The target was a DUF3343 domain-containing protein from Actinomycetota.

Target sequence: MLFKSGWRNQQTKENLVQDYSVVTFYSTHHALKAEKVLKKEVEILVVPVPRSISANCGIALKFPTSEAKKTEEILARNRVAFEGIFPWPNG

Starting nanobody, numbered sequentially along the chain: QVQLVESGGGLVRTGGSLRLSCAASGSTSRKLFFKWYRQAPGLQREWIATINSFGRTQYASSVEGRFTGSRENEETVYLYLNNLEPEDTAVYYCEVFPVFEPESYWGQGTQVTVSS

Computed backbone of the complex, before any changes:
Amino acid sequence: MLFKSGWRNQQTKENLVQDYSVVTFYSTHHALKAEKVLKKEVEILVVPVPRSISANCGIALKFPTSEAKKTEEILARNRVAFEGIFPWPNG
Amino acid sequence: QVQLVESGGGLVRTGGSLRLSCAASGSTSRKLFFKWYRQAPGLQREWIATINSFGRTQYASSVEGRFTGSRENEETVYLYLNNLEPEDTAVYYCEVFPVFEPESYWGQGTQVTVSS
């Protein structure tokens, strides 16, 4: 269970408090291509790679964790390689 | 800033169906996602469904297969409650979020009562 500003309900175990993940890329070119194909179908935000995550490219895409399967499907369908998917660090 | 109106609750017999709605206003150009919760008498509030800004849904195991969420438009979602049982009796709440923002907004709730 994640704590966020404005979230106080400890009873919502199955739908985790809105969790986010981040996908990292091998290059800025991969990241920008990914952003272009994903934004049509997935809620995404371009973010700096968090300090806790090692990546070859300094930008990443933040998205809801519930969309991880869809995100991977879209990237594969569009032949966009990605480096890894990690939990978005909180706090 | 964002105001929510839930509606569609009522009294229904076992096996019956209802459609709940949640309408947000004042969100102005922001992408929204919605969550549905319920609270039965004497129990803790329970998450039951999420409807994201593209209309994709997730459900708690307790309601999966019986409840269906859908998105009418950017500011309005529905929750279809099918095959209702007395244990579904609860106040149903809607929570709305602008995507990637920390603040959320709650409705006042709508009562669903399922009789045998």
């Amino acid at each position: 269970m994640l704590f966020k500003s404005g979230w106080r309900n400890q009873q919502t175990k199955e739908n985790l408090v809105q969790d986010y993940s981040v996908v990292t890329f091998y290059s800025t070119h991969h990241a920008l291509k990914a952003e272009k194909v994903l934004k049509k179908e997935v809620e995404i935000l371009v973010v700096p790679v968090p300090r806790s995550i090692s990546a070859n490219c300094g930008i990443a895409l933040k998205f809801p964790t519930s969309e991880a399967k869809k995100t991977e499907e879209i990237l594969a369908r569009n032949r966009v390689a990605f480096e890894g998917i990690f939990p978005w660090p909180n706090g | 800033q964002v105001q929510l109106v839930e509606s569609g609750g009522g009294l229904v017999r076992t096996g019956g169906s209802l459609r709940l709605s949640c309408a947000a206003s004042g969100s102005t150009s922001r992408k929204l996602f919605f969550k549905w919760y319920r609270q039965a008498p004497g129990l803790q509030r329970e998450w039951i469904a999420t409807i994201n800004s593209f209309g994709r849904t997730q459900y708690a195991s307790s309601v999966e297969g019986r409840f269906t969420g859908s998105r009418e438009n950017e500011e309005t979602v529905y929750l279809y409650l099918n095959n209702l049982e007395p244990e579904d009796t609860a106040v149903y709440y809607c929570e709305v979020f602008p995507v990637f923002e920390p603040e959320s907004y709650w409705g006042q709730g709508t009562q669903v009562t399922v009789s045998s």

All structures and binding effects described here were predicted by computation, and none was measured experimentally.

The first round, F33R/R56T, changed CDR1 and CDR2 of the binder. F33 had rested against target Q18, while R56 had formed a salt bridge with target E67, hydrogen-bonded to the E41 backbone and lain against K70. The variant was predicted to bind far more loosely than the starting design and was discarded. No reliable complex emerged, possibly because threonine lacks the reach and charge that arginine offered E67.

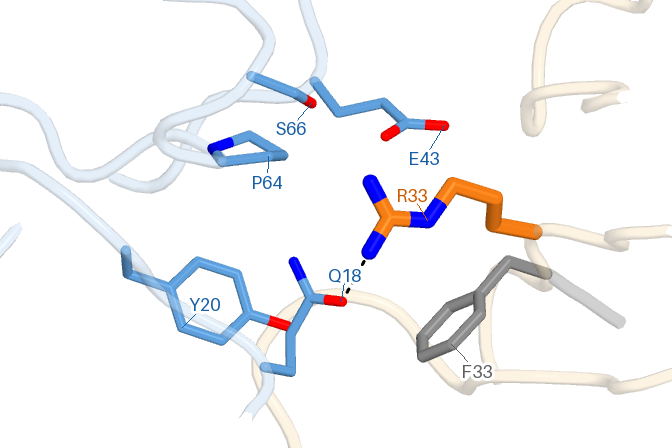
F33R is shown near target Q18, E43 and P64, with the old side chain gray, the new one orange and target residues blue. In every panel, a dashed line is a polar contact in that particular model; only those that persist from model to model count as bonds in the text.

E95K/S104A changed two CDR3 residues that had no lasting contact with the target. As a variant of the starting design, it was predicted to be an equally effective binder, and it was not kept. K95 grazed target E14 and N15, but the binder shifted, costing framework W47 its packing on both and S61 its backbone hydrogen bond to E14.

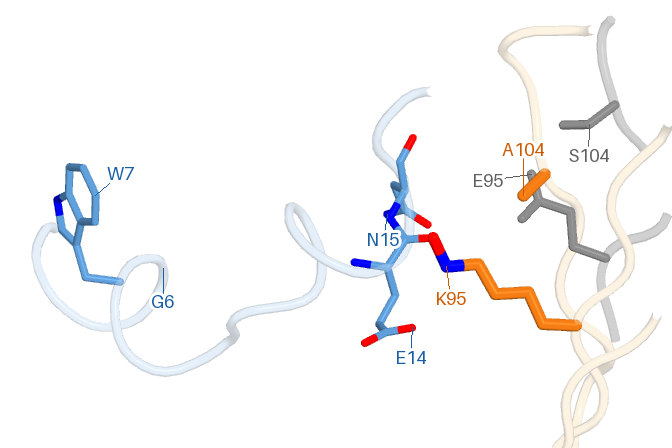
E95K/S104A is shown with target G6, W7, E14 and N15.

P98I/Y105D replaced two more CDR3 residues that had not steadily engaged the target. The model suggested higher affinity than before, and this variant became the working design. Neither new residue made a stable contact, and W47 slipped off target N15, so the contacts did not explain the gain. Removing a proline may have altered the shape of the loop.

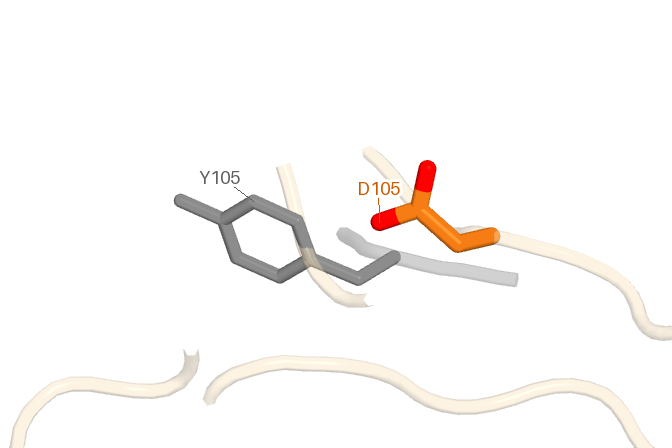
Y105D is shown with no target residue close enough to draw.

F33R/S104R placed arginines where binder F33 had packed against target Q18 and S104 had been free of steady contact. The variant was computed to bind about as well as the working design and was set aside. R33 packed on target E43 and P64 and formed salt bridges with E43 and E67, while R104 only brushed Q18. Charged groups pay a cost for leaving water, which may have offset the new pairings.

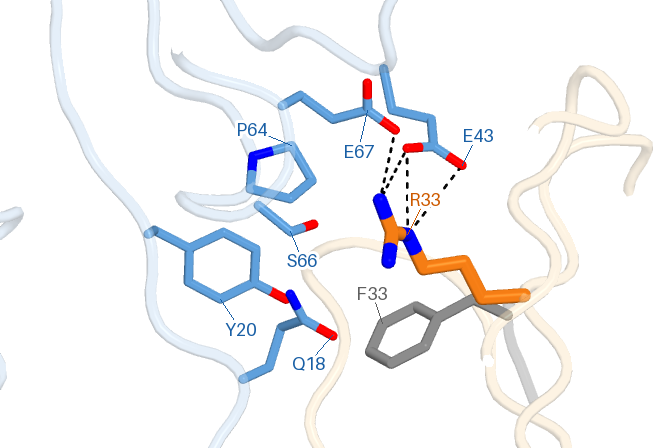
F33R is shown with target Q18, E43, P64, S66 and E67.

F33R/F97I again replaced the phenylalanine lying on target Q18, along with a CDR3 phenylalanine that skimmed target L16. The pair was predicted to benefit binding, and both changes entered the working design. R33 bridged target E43 and E67, packed on P64 and this time also hydrogen-bonded to S66. I97 scarcely met Q18, but in the shifted complex binder N52 packed on E43 and Q58 bonded to the S66 backbone. Arginine plausibly suited this acidic patch, although its mixed results suggested that the accompanying change mattered.

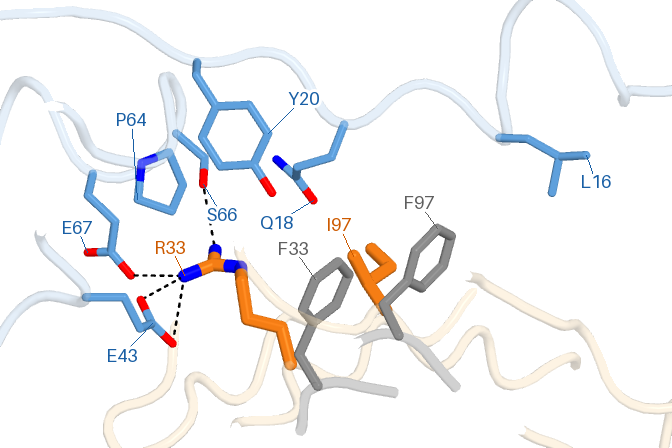
F33R/F97I is shown with target L16, Q18, E43, S66 and E67.

K35H/N52H followed. Binder K35 had only grazed target Q18, whereas N52, in CDR2, had packed on E43 and hydrogen-bonded to E67 and the E41 backbone. With these changes, the modelled binder appeared to bind far less tightly, and they were dropped. No dependable binding geometry was found. A histidine ring may have fitted poorly where the compact amide had sat among glutamates.

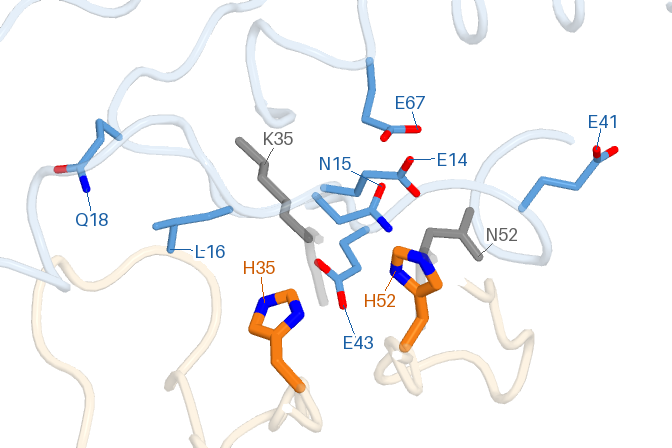
K35H/N52H is shown with target Q18, E41, E43 and E67.

K35I/R56P removed the binder lysine near target Q18 and the arginine that engaged E41, E67 and K70. Predicted binding was much looser than for the working design, which was retained. The complex could not be placed with confidence. Proline cannot form a salt bridge and may also have distorted CDR2.

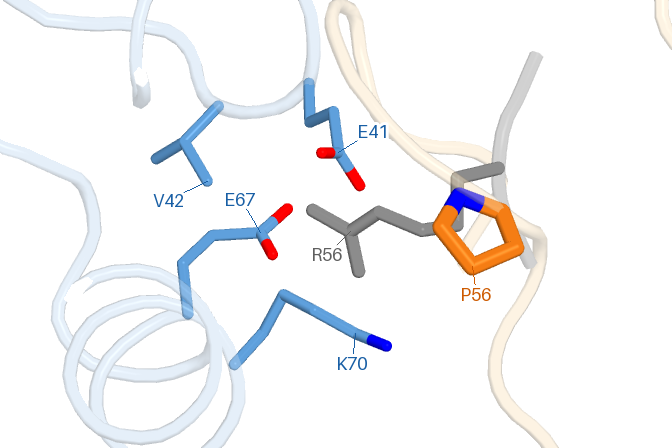
R56P is overlaid on the earlier pose beside target E41, V42, E67 and K70.

R56V/I97P exchanged the same arginine, the partner of target E67, and the isoleucine lightly touching Q18. As a variant of the working design, it was a far weaker binder in the prediction and was rejected. It too lacked a credible pose. Threonine, proline and valine at binder position 56 had now all accompanied large losses, suggesting a need for a long cationic side chain, though none was tested alone.

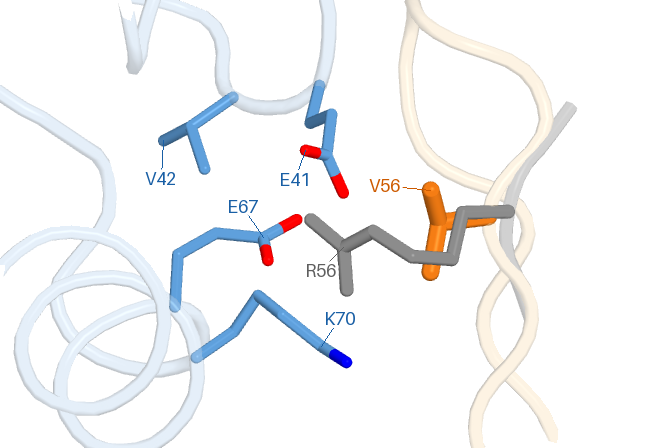
R56V is overlaid on the earlier pose beside target E41, V42, E67 and K70.

I98K/F100L altered CDR3, where I98 had just reached target Y20. F100 had made a backbone hydrogen bond to Y20 and packed against Y20, E43, I44, L45, K62 and F63. The model suggested much lower affinity, so neither change was carried forward. L100 occupied much the same site, but its backbone bonded to target K62, and binder E101 took over the bond to Y20. Binder R33 lost its packing on E43 and its bond to S66. Leucine may have seated the loop differently from a flat ring, or K98, still barely at Y20, may have disturbed it.

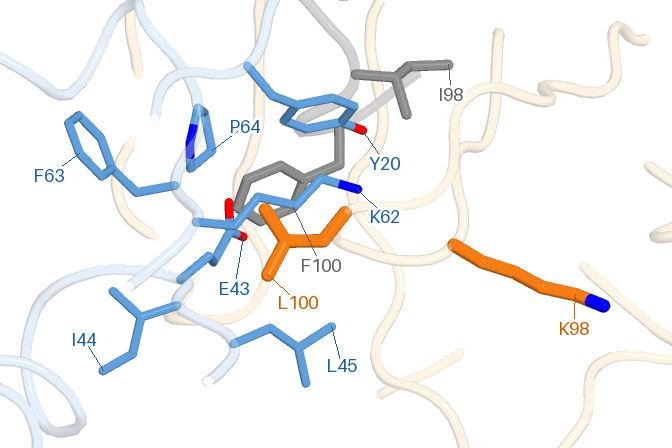
I98K/F100L is shown with target Y20, I44, L45, K62 and P64.

F100H/S104R changed that same phenylalanine between target Y20 and L45, together with a serine marginally touching L16. The variant was predicted to bind better and became the working design. H100 kept the backbone bond to Y20 and the packing on Y20, I44, L45 and K62, and it hydrogen-bonded to the E43 backbone instead of packing on E43 and F63. R104, which had only brushed Q18 earlier, formed a salt bridge with target D19. Either new polar interaction could have contributed.

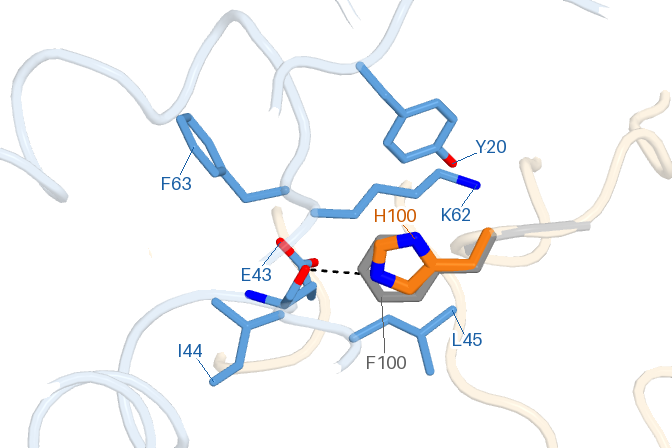
F100H is shown with the old binder overlaid on the new pose, near target Y20, E43, I44, L45 and K62.

N52K/H100F replaced the binder asparagine contacting target E43 and E67 and the histidine bonded to the E43 backbone. The pair was predicted to be strongly detrimental relative to the working design and was not adopted. No trustworthy complex formed. Since F100 had been accommodated before, suspicion fell on K52, which may have been too long for the site despite its complementary charge.

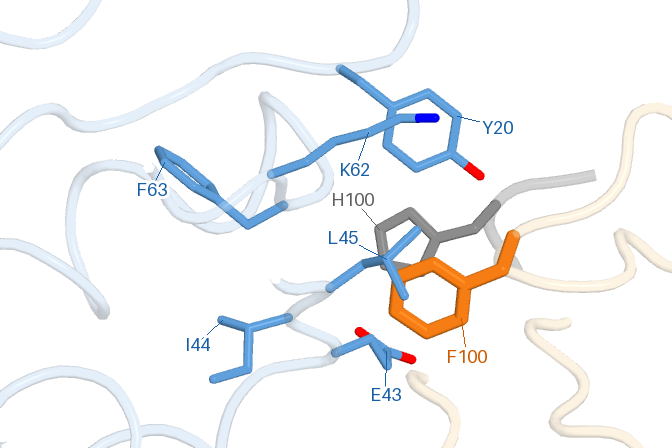
H100F is overlaid on the earlier pose with target Y20, E43, I44, L45 and K62.

K35L/N52V made two polar binder positions hydrophobic: K35, now faintly touching target E14, and N52, beside E43 and E67. With these changes, the binder appeared in the model to bind much less tightly, and the working design stood. The pose was again unresolved. Valine cannot supply the side-chain hydrogen bond to E67, but a contribution from L35 could not be excluded.

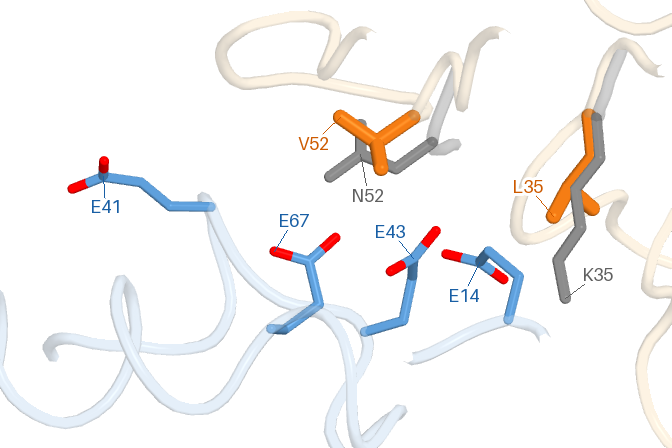
K35L/N52V is overlaid on the earlier pose with target E14, E41, E43 and E67.

R33Q/H100F replaced the binder arginine bridging target E43 and E67 and the histidine lying against Y20 and L45. Binding was predicted to be looser than for the working design, and the variant was discarded. Q33 merely grazed target Q18, with both salt bridges gone. F100 packed broadly, including on F63 and P64, but lacked the bond to the E43 backbone. The extra packing apparently did not compensate for the lost polar contacts.

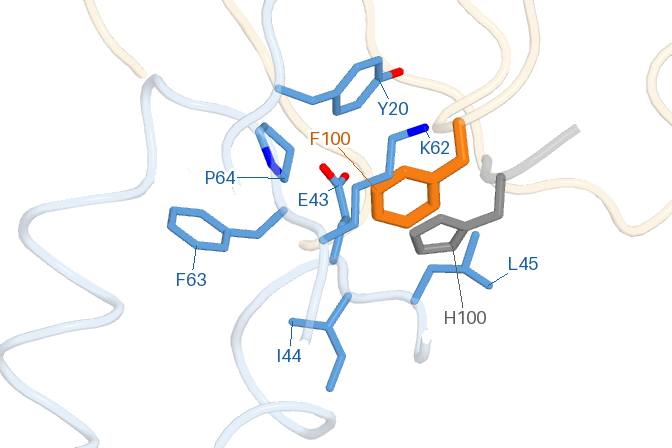
H100F is shown with target Y20, E43, L45, F63 and P64.

V99Q/E101R changed the CDR3 residues flanking H100, of which V99 had packed on target E43 and E101 had lightly touched Y20. This variant of the working design was computed to be a much weaker binder and was not kept. Without a reliable pose the cause was uncertain, but losing the branched valine or reversing the charge at 101 may have unsettled the loop.

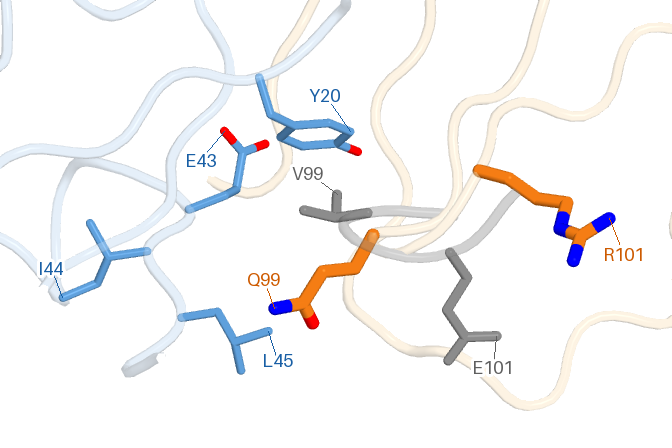
V99Q/E101R is overlaid on the earlier pose with target Y20, E43, I44 and L45.

S53L/V99S changed two binder residues that packed on target E43, to which S53 had also hydrogen-bonded through both backbone and side chain. The model suggested far lower affinity, and the changes were dropped. No convincing complex was obtained. Leucine lacks the hydroxyl that suited the glutamate, and serine offers less nonpolar surface than valine.

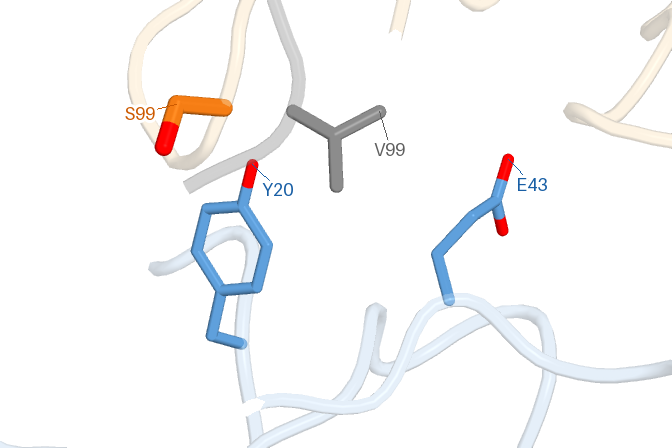
V99S is overlaid on the earlier pose with target Y20 and E43.

F54H/V99H put histidines in place of binder F54, which had lain along target K40, E41, V42 and E43, and V99, which had packed on E43. The variant was predicted to bind far worse and was rejected. It had no well-defined pose. Both sites may favor nonpolar packing, a reading consistent with all three polar replacements of V99, although each came with another change.

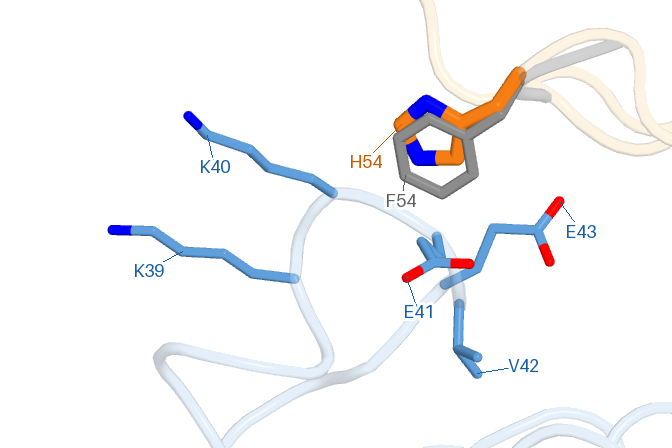
F54H is overlaid on the earlier pose with target K40, E41, V42 and E43.

The best design overall came from the tenth round and carried F33R/F97I/P98I/F100H/S104R/Y105D. It was predicted to bind far better than the starting nanobody, with moderate confidence in its interface.

Final sequence: QVQLVESGGGLVRTGGSLRLSCAASGSTSRKLRFKWYRQAPGLQREWIATINSFGRTQYASSVEGRFTGSRENEETVYLYLNNLEPEDTAVYYCEVIIVHEPERDWGQGTQVTVSS

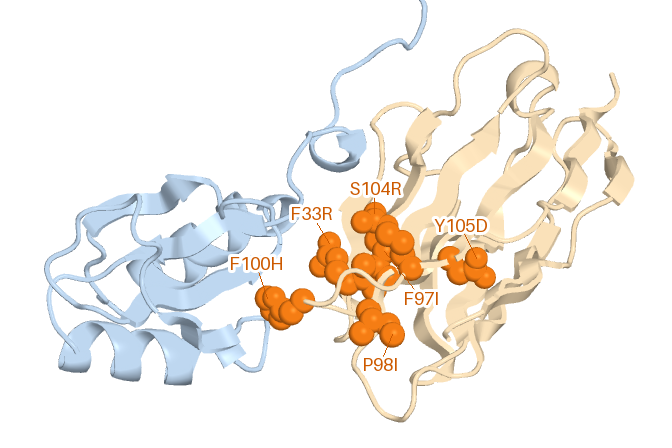
The final complex is shown with the target pale blue, the binder pale orange and the changed side chains as orange spheres.

The predictions favored a binder built around target E43 and E67. It offered them long cationic side chains at R33 and R56 and small hydrogen-bonding ones at N52 and S53, with nonpolar F54 along target K40 to E43 and V99 against E43. Position 100 seemed to need a flat ring against target Y20, I44, L45 and K62, with histidine also able to bond to the E43 backbone. At the margins, binder R104 paired with target D19, Q58 bonded to the S66 backbone and W47 packed on E14.

The predictions disfavored variants that removed the charge at binder positions 33 or 56, put larger or hydrophobic residues at 52 or 53, made 54 or 99 polar, or combined K98 with L100. Those that replaced K35 also fared poorly, though always alongside a change in CDR2. Because every round altered two residues, these preferences remain inferences about individual positions.